The problem at this site is to cover greasy helical patches, lined with alanine, valine, isoleucine and phenylalanine, while a crowd of arginines and lysines stands around them. A binder needs oily side chains of the right size for the patches, and it needs to meet the positive charges without adding more of its own.

The target is an antitoxin Xre/MbcA/ParS toxin-binding domain-containing protein from Oligoflexus, and the binder is a 75-residue minibinder. No experiments stand behind what follows: the structures and the binding outcomes are all computed predictions.

Target sequence: MSVKSKQAMSDAERAEKQNRAVCRAIFVTRQDLGLKTVDLAKILDVNVRTINRWENEELIPGLDEKRHLREAASHLIAIFRSLAAMFSSAQDREAWIKTAHPELVDAPLEIMKGSMEGLIQVRRYLDYVRGRGA

Starting binder sequence: DELYRRLSRSLRNEVEFVIKIFRSRRYSNAEDAKIFIETLINLFVDDDGGSPDSRLIREYLRSFVRDFVRERFDR

Backbone model:
Amino acid sequence: MSVKSKQAMSDAERAEKQNRAVCRAIFVTRQDLGLKTVDLAKILDVNVRTINRWENEELIPGLDEKRHLREAASHLIAIFRSLAAMFSSAQDREAWIKTAHPELVDAPLEIMKGSMEGLIQVRRYLDYVRGRGA
Amino acid sequence: DELYRRLSRSLRNEVEFVIKIFRSRRYSNAEDAKIFIETLINLFVDDDGGSPDSRLIREYLRSFVRDFVRERFDR
Repeated sequence: MSVKSKQAMSDAERAEKQNRAVCRAIFVTRQDLGLKTVDLAKILDVNVRTINRWENEELIPGLDEKRHLREAASHLIAIFRSLAAMFSSAQDREAWIKTAHPELVDAPLEIMKGSMEGLIQVRRYLDYVRGRGA
Repeated sequence: DELYRRLSRSLRNEVEFVIKIFRSRRYSNAEDAKIFIETLINLFVDDDGGSPDSRLIREYLRSFVRDFVRERFDR
């Protein structure tokens, strides 16, 4: 048994490593898009102290158990993925998210900060623009 | 490599950003690196039924980490 236990990683250890990877992806995304801590807090619907703690610890505790947080993070990541595909420079990605667009009426960042519906709206708009939606 | 050259500019942008995140930290061993990159693949690559573009990105990133691990951990 000892040989197999030395080679096996527990489900808990794997889940923690995965949660740390998601955490890092979120904060690199924040930096690349020029988002303030308060912006990220509003998008993920948590307070600023929580964002600061996650950044300091490089872990989002219980992410696998918090469905609304996973969904918000998933949409934020999908938005960034689309922007990364469309624009090669961080400056262009940041400008896009902070500038009002006629079809969205307001700046995408302000829409994203307003509600989960707004976050999904921006994600879906970018899916449409990239692929000209079916 | 040959695989990178087959990527469109848009796909190269996605791959390069995923690699930027991957390079933003250090790894203690091969399993640590493999878990990290597989997590990023699941976050950043479309799950669109295995389209050619999605398969190409996944193949490239997995090849990238395999080479990274071999160079750093498997001598």

In the starting model, helices 2 and 3 of the binder do most of the work. F17, I21, L43 and F44 cover the oily surface around the target's V22, A25, V28, I77 and F80. Around them, the binder's E14, E31, D32 and D46 pair with the target's R130, R14, K17 and R81. Each design below changes the best design so far, and its replacements are kept only if it ranks higher.

The first design carries D32→N and I35→V, both on helix 3, and it ranks lower. D32 forms a salt bridge with the target's K17, while N32 makes no lasting contact. I35 lies against M9 and K17, and the shorter V35 keeps only K17. Losing charge attraction and oily surface together probably hurts, though the pair can't be separated. D32 and I35 stay.

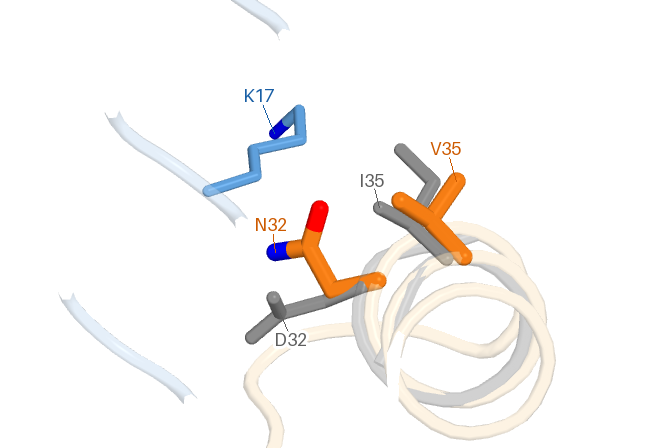
Close-up of D32→N and I35→V, with the old binder laid onto the new pose: old side chains in gray, new ones in orange, and the target's K17 in blue. These views use one predicted model apiece and draw its polar contacts as dashes; the text follows the consensus of the predictions, so the two can differ.

Next is S10→R, on helix 2, and computed binding goes down. S10 is a small residue resting on the target's A85, and R10 still rests there. The likely trouble is charge, since this adds a positive side chain to an area that already holds the target's R81 and R130. S10 stays.

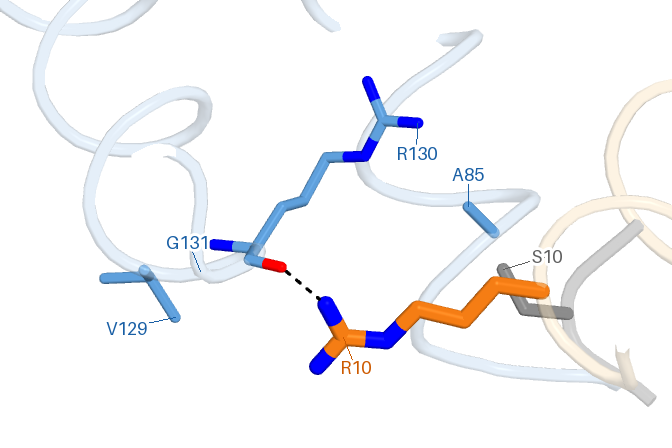
Close-up of S10→R with the target's A85, V129, R130 and G131.

E71→R, on helix 4, reverses a charge, and predicted affinity is essentially unchanged. Neither E71 nor R71 has a lasting contact with the target, so a flat result is no surprise. The best design so far keeps E71.

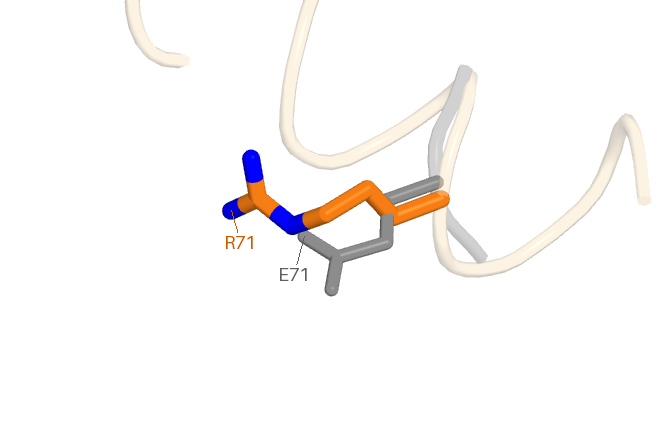
Close-up of E71→R, where no target residue is close enough to be drawn.

S24→N and L40→V come together, and the modelled interaction gets weaker. S24, at the end of helix 2, hydrogen-bonds to the target's R24 through both its backbone and its side chain, and N24 has neither bond. L40, on helix 3, only grazes A21 and A25, and V40 grazes A21 alone. The lost hydrogen bonds are a reasonable suspect, but the design doesn't isolate them. Both replacements are dropped.

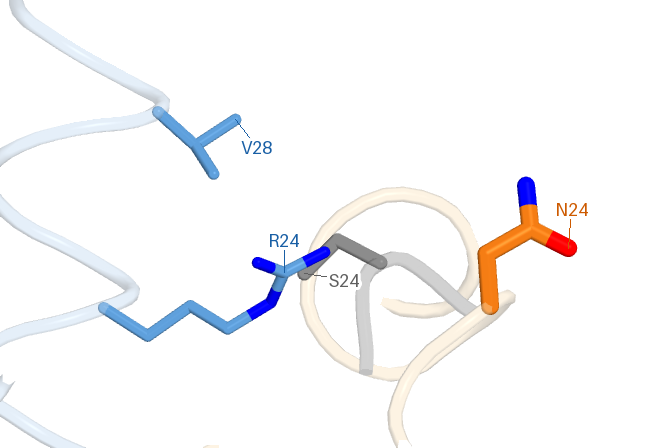
Close-up of S24→N with the target's R24 and V28.

I21→Y and R25→K go in as a pair, and the design ranks far lower. I21 sits in the middle of the helix 2 contact, against the target's A25 and V28, and R25 lies along R24 from the loop that follows. With both changed, the model no longer settles on a reliable placement, so there are no new contacts to read. A bulky, polar-tipped ring where isoleucine was may be too much, but that is only an inference. I21 and R25 remain.

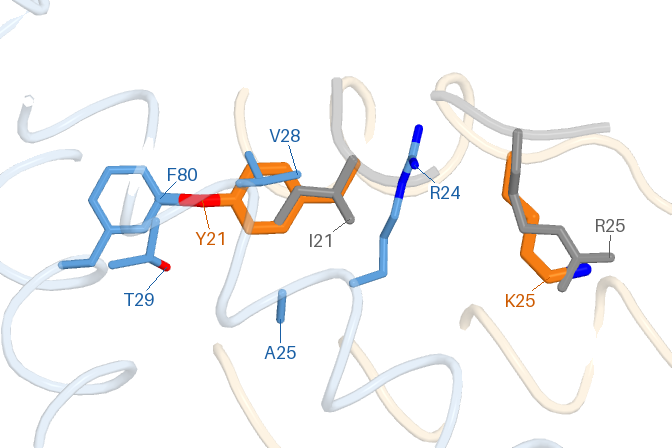
Close-up of I21→Y and R25→K with the target's R24, A25, V28, T29 and F80.

I21→F and F44→Y are tried together, and computed binding drops sharply. F44, on helix 3, is a large oily contact touching the target's A25, I77, F80 and R81. Again the binder can't be placed with confidence. Ring size at position 21 could explain this design and the previous one, yet each has a second replacement that could share the blame. Neither change is kept.

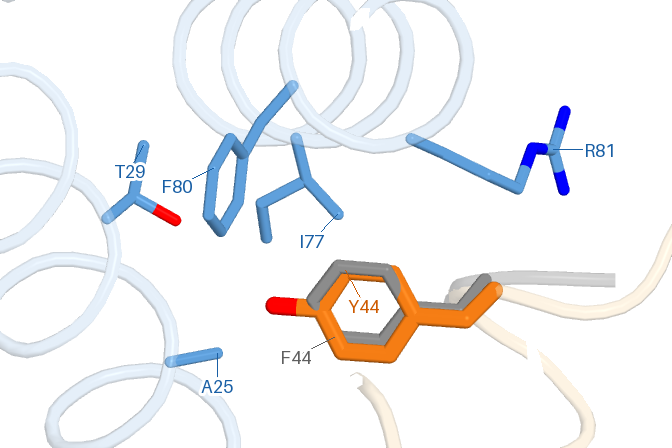
Close-up of F44→Y with the target's A25, T29, I77, F80 and R81.

F17→Y adds one hydroxyl to a helix 2 ring, and the design ranks level with the best so far. F17 lies against the target's V28, D32 and F80. Y17 hydrogen-bonds to T29 and touches T29, D32, A84 and R93, but it gives up V28 and F80. Swapping oily contacts for polar ones seems to come out even here. F17 stays.

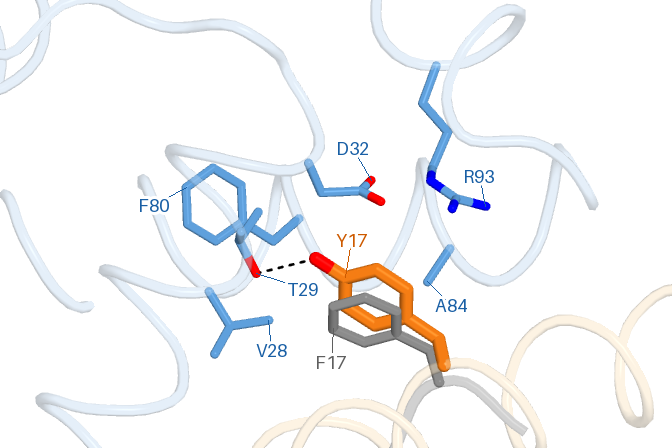
Close-up of F17→Y with the target's V28, T29, D32, F80, A84 and R93.

L40→W puts a much larger ring on helix 3, and predicted affinity is far lower. The new side chain does gain contact, lying against the target's A25 and I77 where L40 only grazed A21 and A25. Its neighbours pay for it: L43 loses V22 and its backbone hydrogen bond to R81, and F44 loses A25. The likeliest reading is that tryptophan is too big and pushes better contacts aside. L40 stays.

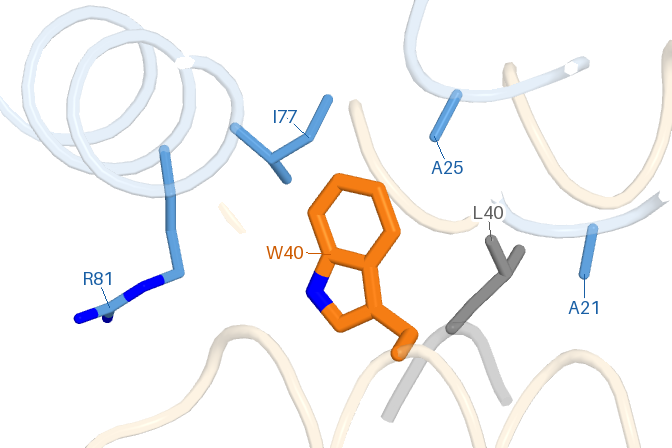
Close-up of L40→W with the target's A21, A25, I77 and R81.

E14→K reverses a charge on helix 2, and the modelled interaction gets weaker. E14 touches the target's A85 and forms a salt bridge with R130. K14 reaches A85 and R81, but its positive charge now sits close to R130's. Repulsion between like charges is the simple explanation. E14 is kept.

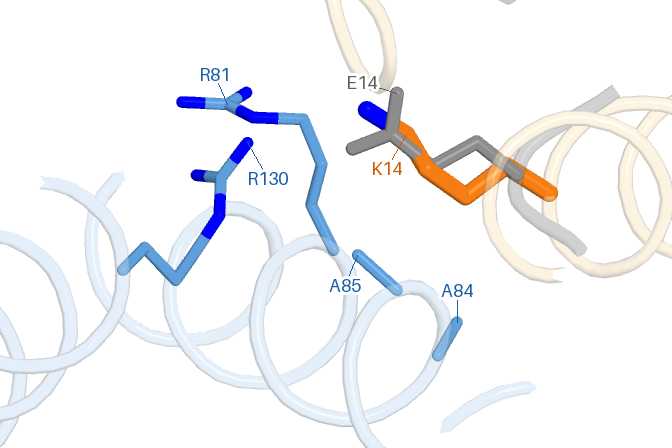
Close-up of E14→K with the target's R81, A84, A85 and R130.

E14→I and E16→R, both on helix 2, are made together, and the design ranks higher. I14 gives up the salt bridge with R130 and lies against the target's R81 instead, while position 16 has no lasting contact before or after. Elsewhere, N13 gains a hydrogen bond to S88 and I21 gains contact with R24, though F44 loses R81. An oily side chain apparently suits position 14 without needing a charge, but the share owed to R16 is unknown. Both replacements carry forward.

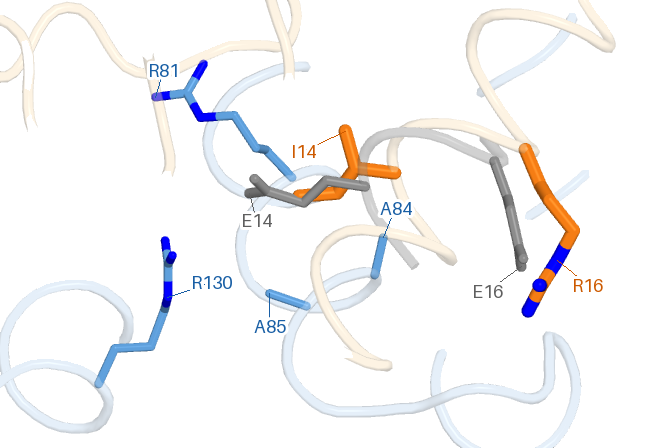
Close-up of E14→I and E16→R with the target's R81, A84, A85 and R130.

N13→V and F44→P join that background, and computed binding goes down. N13's side chain hydrogen-bonds to S88 and to the backbone of A84, and V13 can only rest on A84. F44 covers A25, I77 and F80, while P44 touches just R81. Lost hydrogen bonds and lost oily surface both fit the decline, and the design can't say which matters more. N13 and F44 stay.

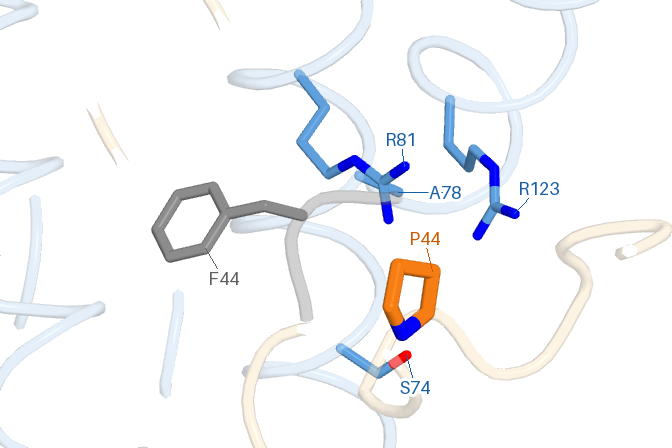
Close-up of F44→P, with the old binder laid onto the new pose and the target's S74, A78, R81 and R123.

E31→Q removes a negative charge from helix 3, and the ranking barely moves. E31 forms a salt bridge with the target's R14. Q31 loses it and lies against M9 instead. The new contact may make up for the lost charge pair, which doesn't look essential. E31 is retained.

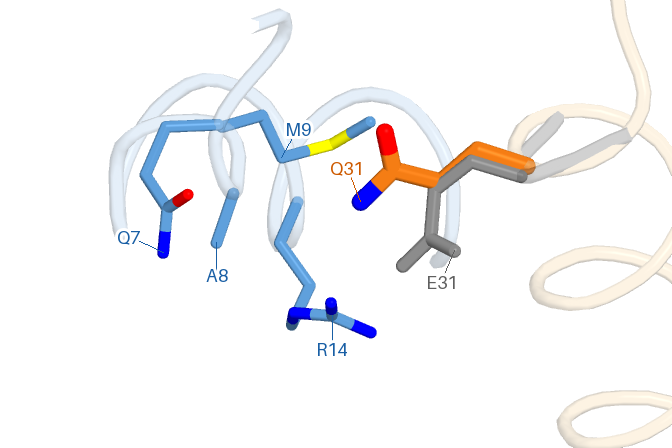
Close-up of E31→Q with the target's Q7, A8, M9 and R14.

V45→D and D46→L, in the loop after helix 3, effectively move the acid one place along, and predicted affinity is about the same. D46 forms salt bridges with the target's R81 and R130, while L46 only brushes R81. D45 brushes R81 too, much as V45 did. Keeping a negative charge in this loop may soften the loss, but that is a guess. The original V45 and D46 stay.

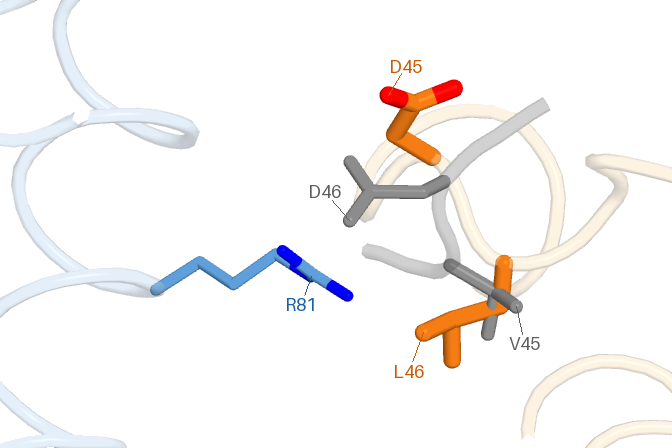
Close-up of V45→D and D46→L, with the old binder laid onto the new pose and the target's R81.

D32→W and F44→H are paired on helix 3, and the design ranks far lower. D32 holds K17 through a salt bridge, and F44 covers A25, I77 and F80. With both replaced, the model gives no trustworthy placement. One change removes a useful charge and the other puts a more polar ring on an oily patch. Either could be at fault, and both are set aside.

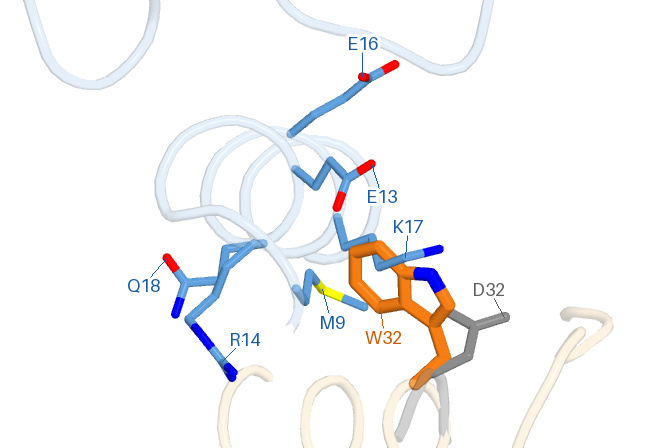
Close-up of D32→W, with the variant laid onto the earlier design's pose and the target's M9, E13, R14, E16, K17 and Q18.

D32→F and L40→F also come as a pair, and computed binding holds steady. F32 loses the salt bridge but still lies against K17, and F40 gains firm contact with A21 and A25. On the other side, I21 loses A25 and T39 loses Q18. The gains and losses may simply cancel. Phenylalanine at position 40 is at least tolerated in this pairing, unlike tryptophan alone. D32 and L40 stay.

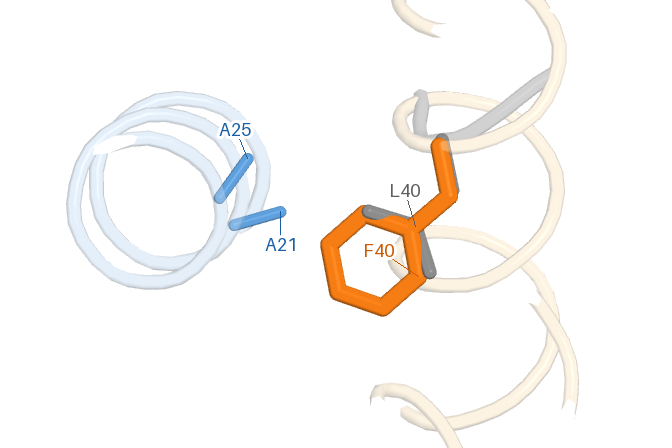
Close-up of L40→F with the target's A21 and A25.

F36→A trims a large ring on helix 3 down to a methyl group, and predicted affinity is higher. F36 lies against the target's A21 and R24, and A36 only skims A21. Meanwhile R25 picks up contact with R20, D32 with K17's side chain, and I35 with Q18. A smaller side chain may let these neighbours sit closer, although the contacts don't prove it. A36 joins the best design so far.

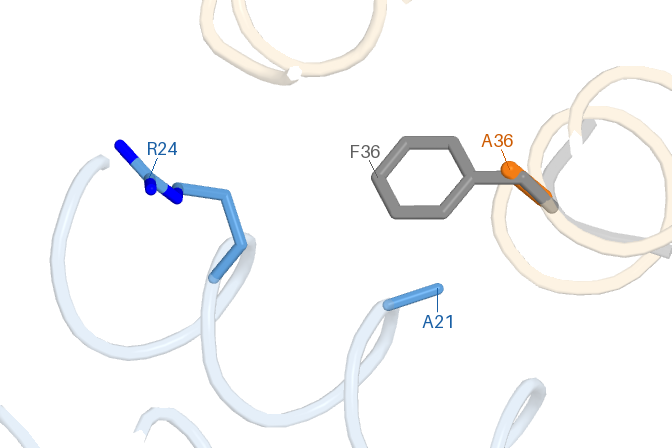
Close-up of F36→A with the target's A21 and R24.

I14→L and V65→F are tested together, and the result is a near tie. L14 only skims R81, where I14 had firmer contact, and position 65, on helix 4, doesn't touch the target either way. L43 gains contact with I77. Leucine and isoleucine are similar in size and oiliness, which fits a small effect. I14 and V65 stay.

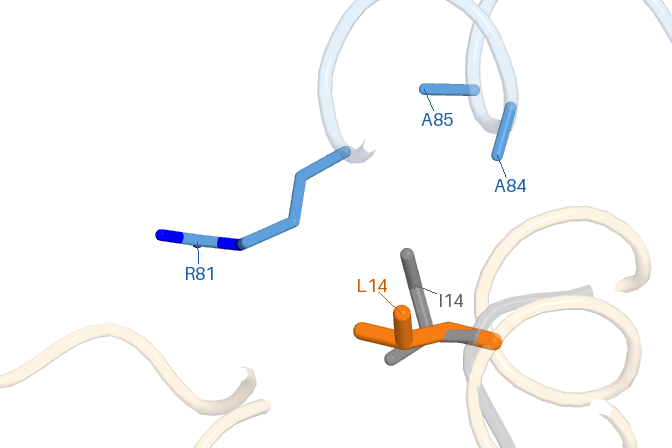
Close-up of I14→L with the target's R81, A84 and A85.

F17→V and R25→M are made together, and the modelled interaction gets stronger. V17 keeps only F80 of the contacts F17 had with V28, T29, D32 and F80. M25 lies against A21 and R24, where R25 touched R20 and R24. Removing a positive charge from beside two target arginines is a sensible reason, but the gain belongs to the pair. I14 also gains A85 and L43 gains I77, while N13 loses its hydrogen bond to S88. Both replacements carry forward.

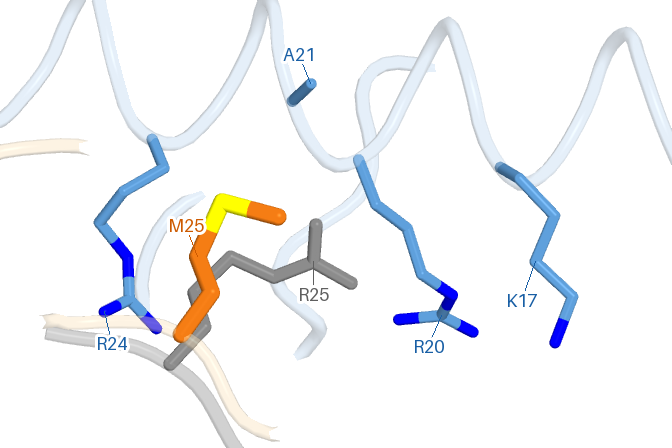
Close-up of R25→M with the target's K17, R20, A21 and R24.

D32→E and I57→A go in together, and the design ranks about level. E32 keeps both the salt bridge and the contact with K17, and position 57, on helix 4, has no lasting contact before or after. Keeping the same charge fits an unchanged result. D32 and I57 stay.

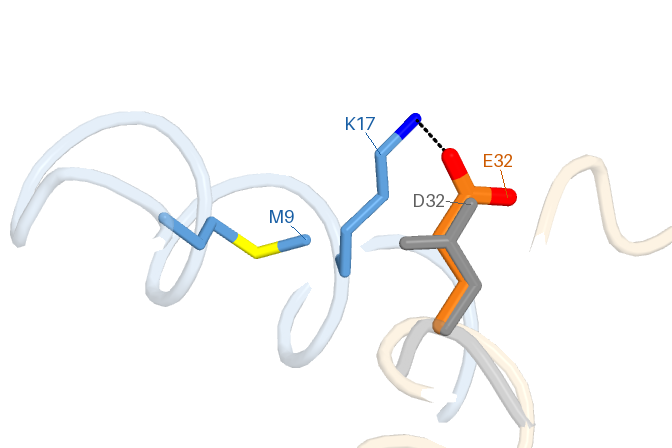
Close-up of D32→E with the target's M9 and K17.

The best design overall is therefore the starting binder with E14→I, E16→R, F17→V, R25→M and F36→A, and it ranks far higher than the start.

Final binder sequence: DELYRRLSRSLRNIVRVVIKIFRSMRYSNAEDAKIAIETLINLFVDDDGGSPDSRLIREYLRSFVRDFVRERFDR

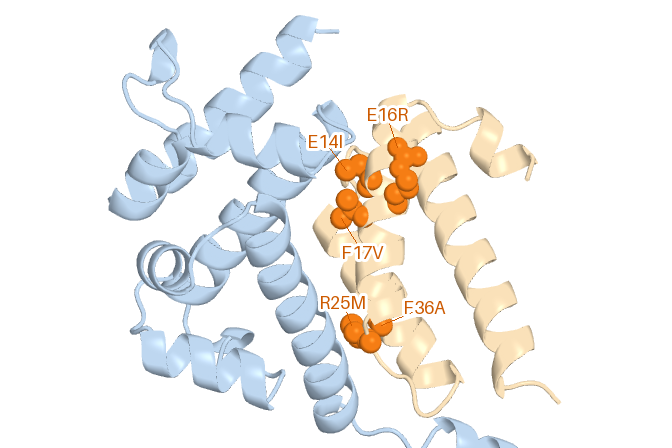
The whole final complex, with the target in pale blue, the binder in pale orange, and the side chains that differ from the start shown as orange spheres.

So what does this target want? The predictions favor an oily core of fitted size. I21 covers A25 and V28, L43 covers V22 and I77, and F44 covers I77 and F80. Both designs with an aromatic ring at 21 fail badly, as do those with tyrosine or histidine at 44, and proline at 44 also goes with a weaker result. Every one of those had a second replacement, so the case for keeping I21 and F44 is strong but not closed. L43 was never changed.

Bigger isn't better at the edges. Alanine at 36 helps on its own and tryptophan at 40 hurts on its own. Valine at 17 belongs to a winning pair, while tyrosine there makes no difference.

Around the core, the target's positive charges favor acidic or uncharged partners. At 32, aspartate or glutamate holds K17. Position 14 does well with isoleucine or leucine and badly with lysine, and position 10 is better as serine than arginine. Methionine at 25 is part of a winning pair. The charges at 31 and 46 look more negotiable, since their replacements cost little, although the change at 46 came with a new acid next door.

Hydrogen bonds from N13 to the A84 backbone and from S24 to R24 look worth keeping, though each was tested only alongside another change. What the predictions advise against is added positive charge close to R81 and R130, oversized rings beside the core, and polar groups in place of F44.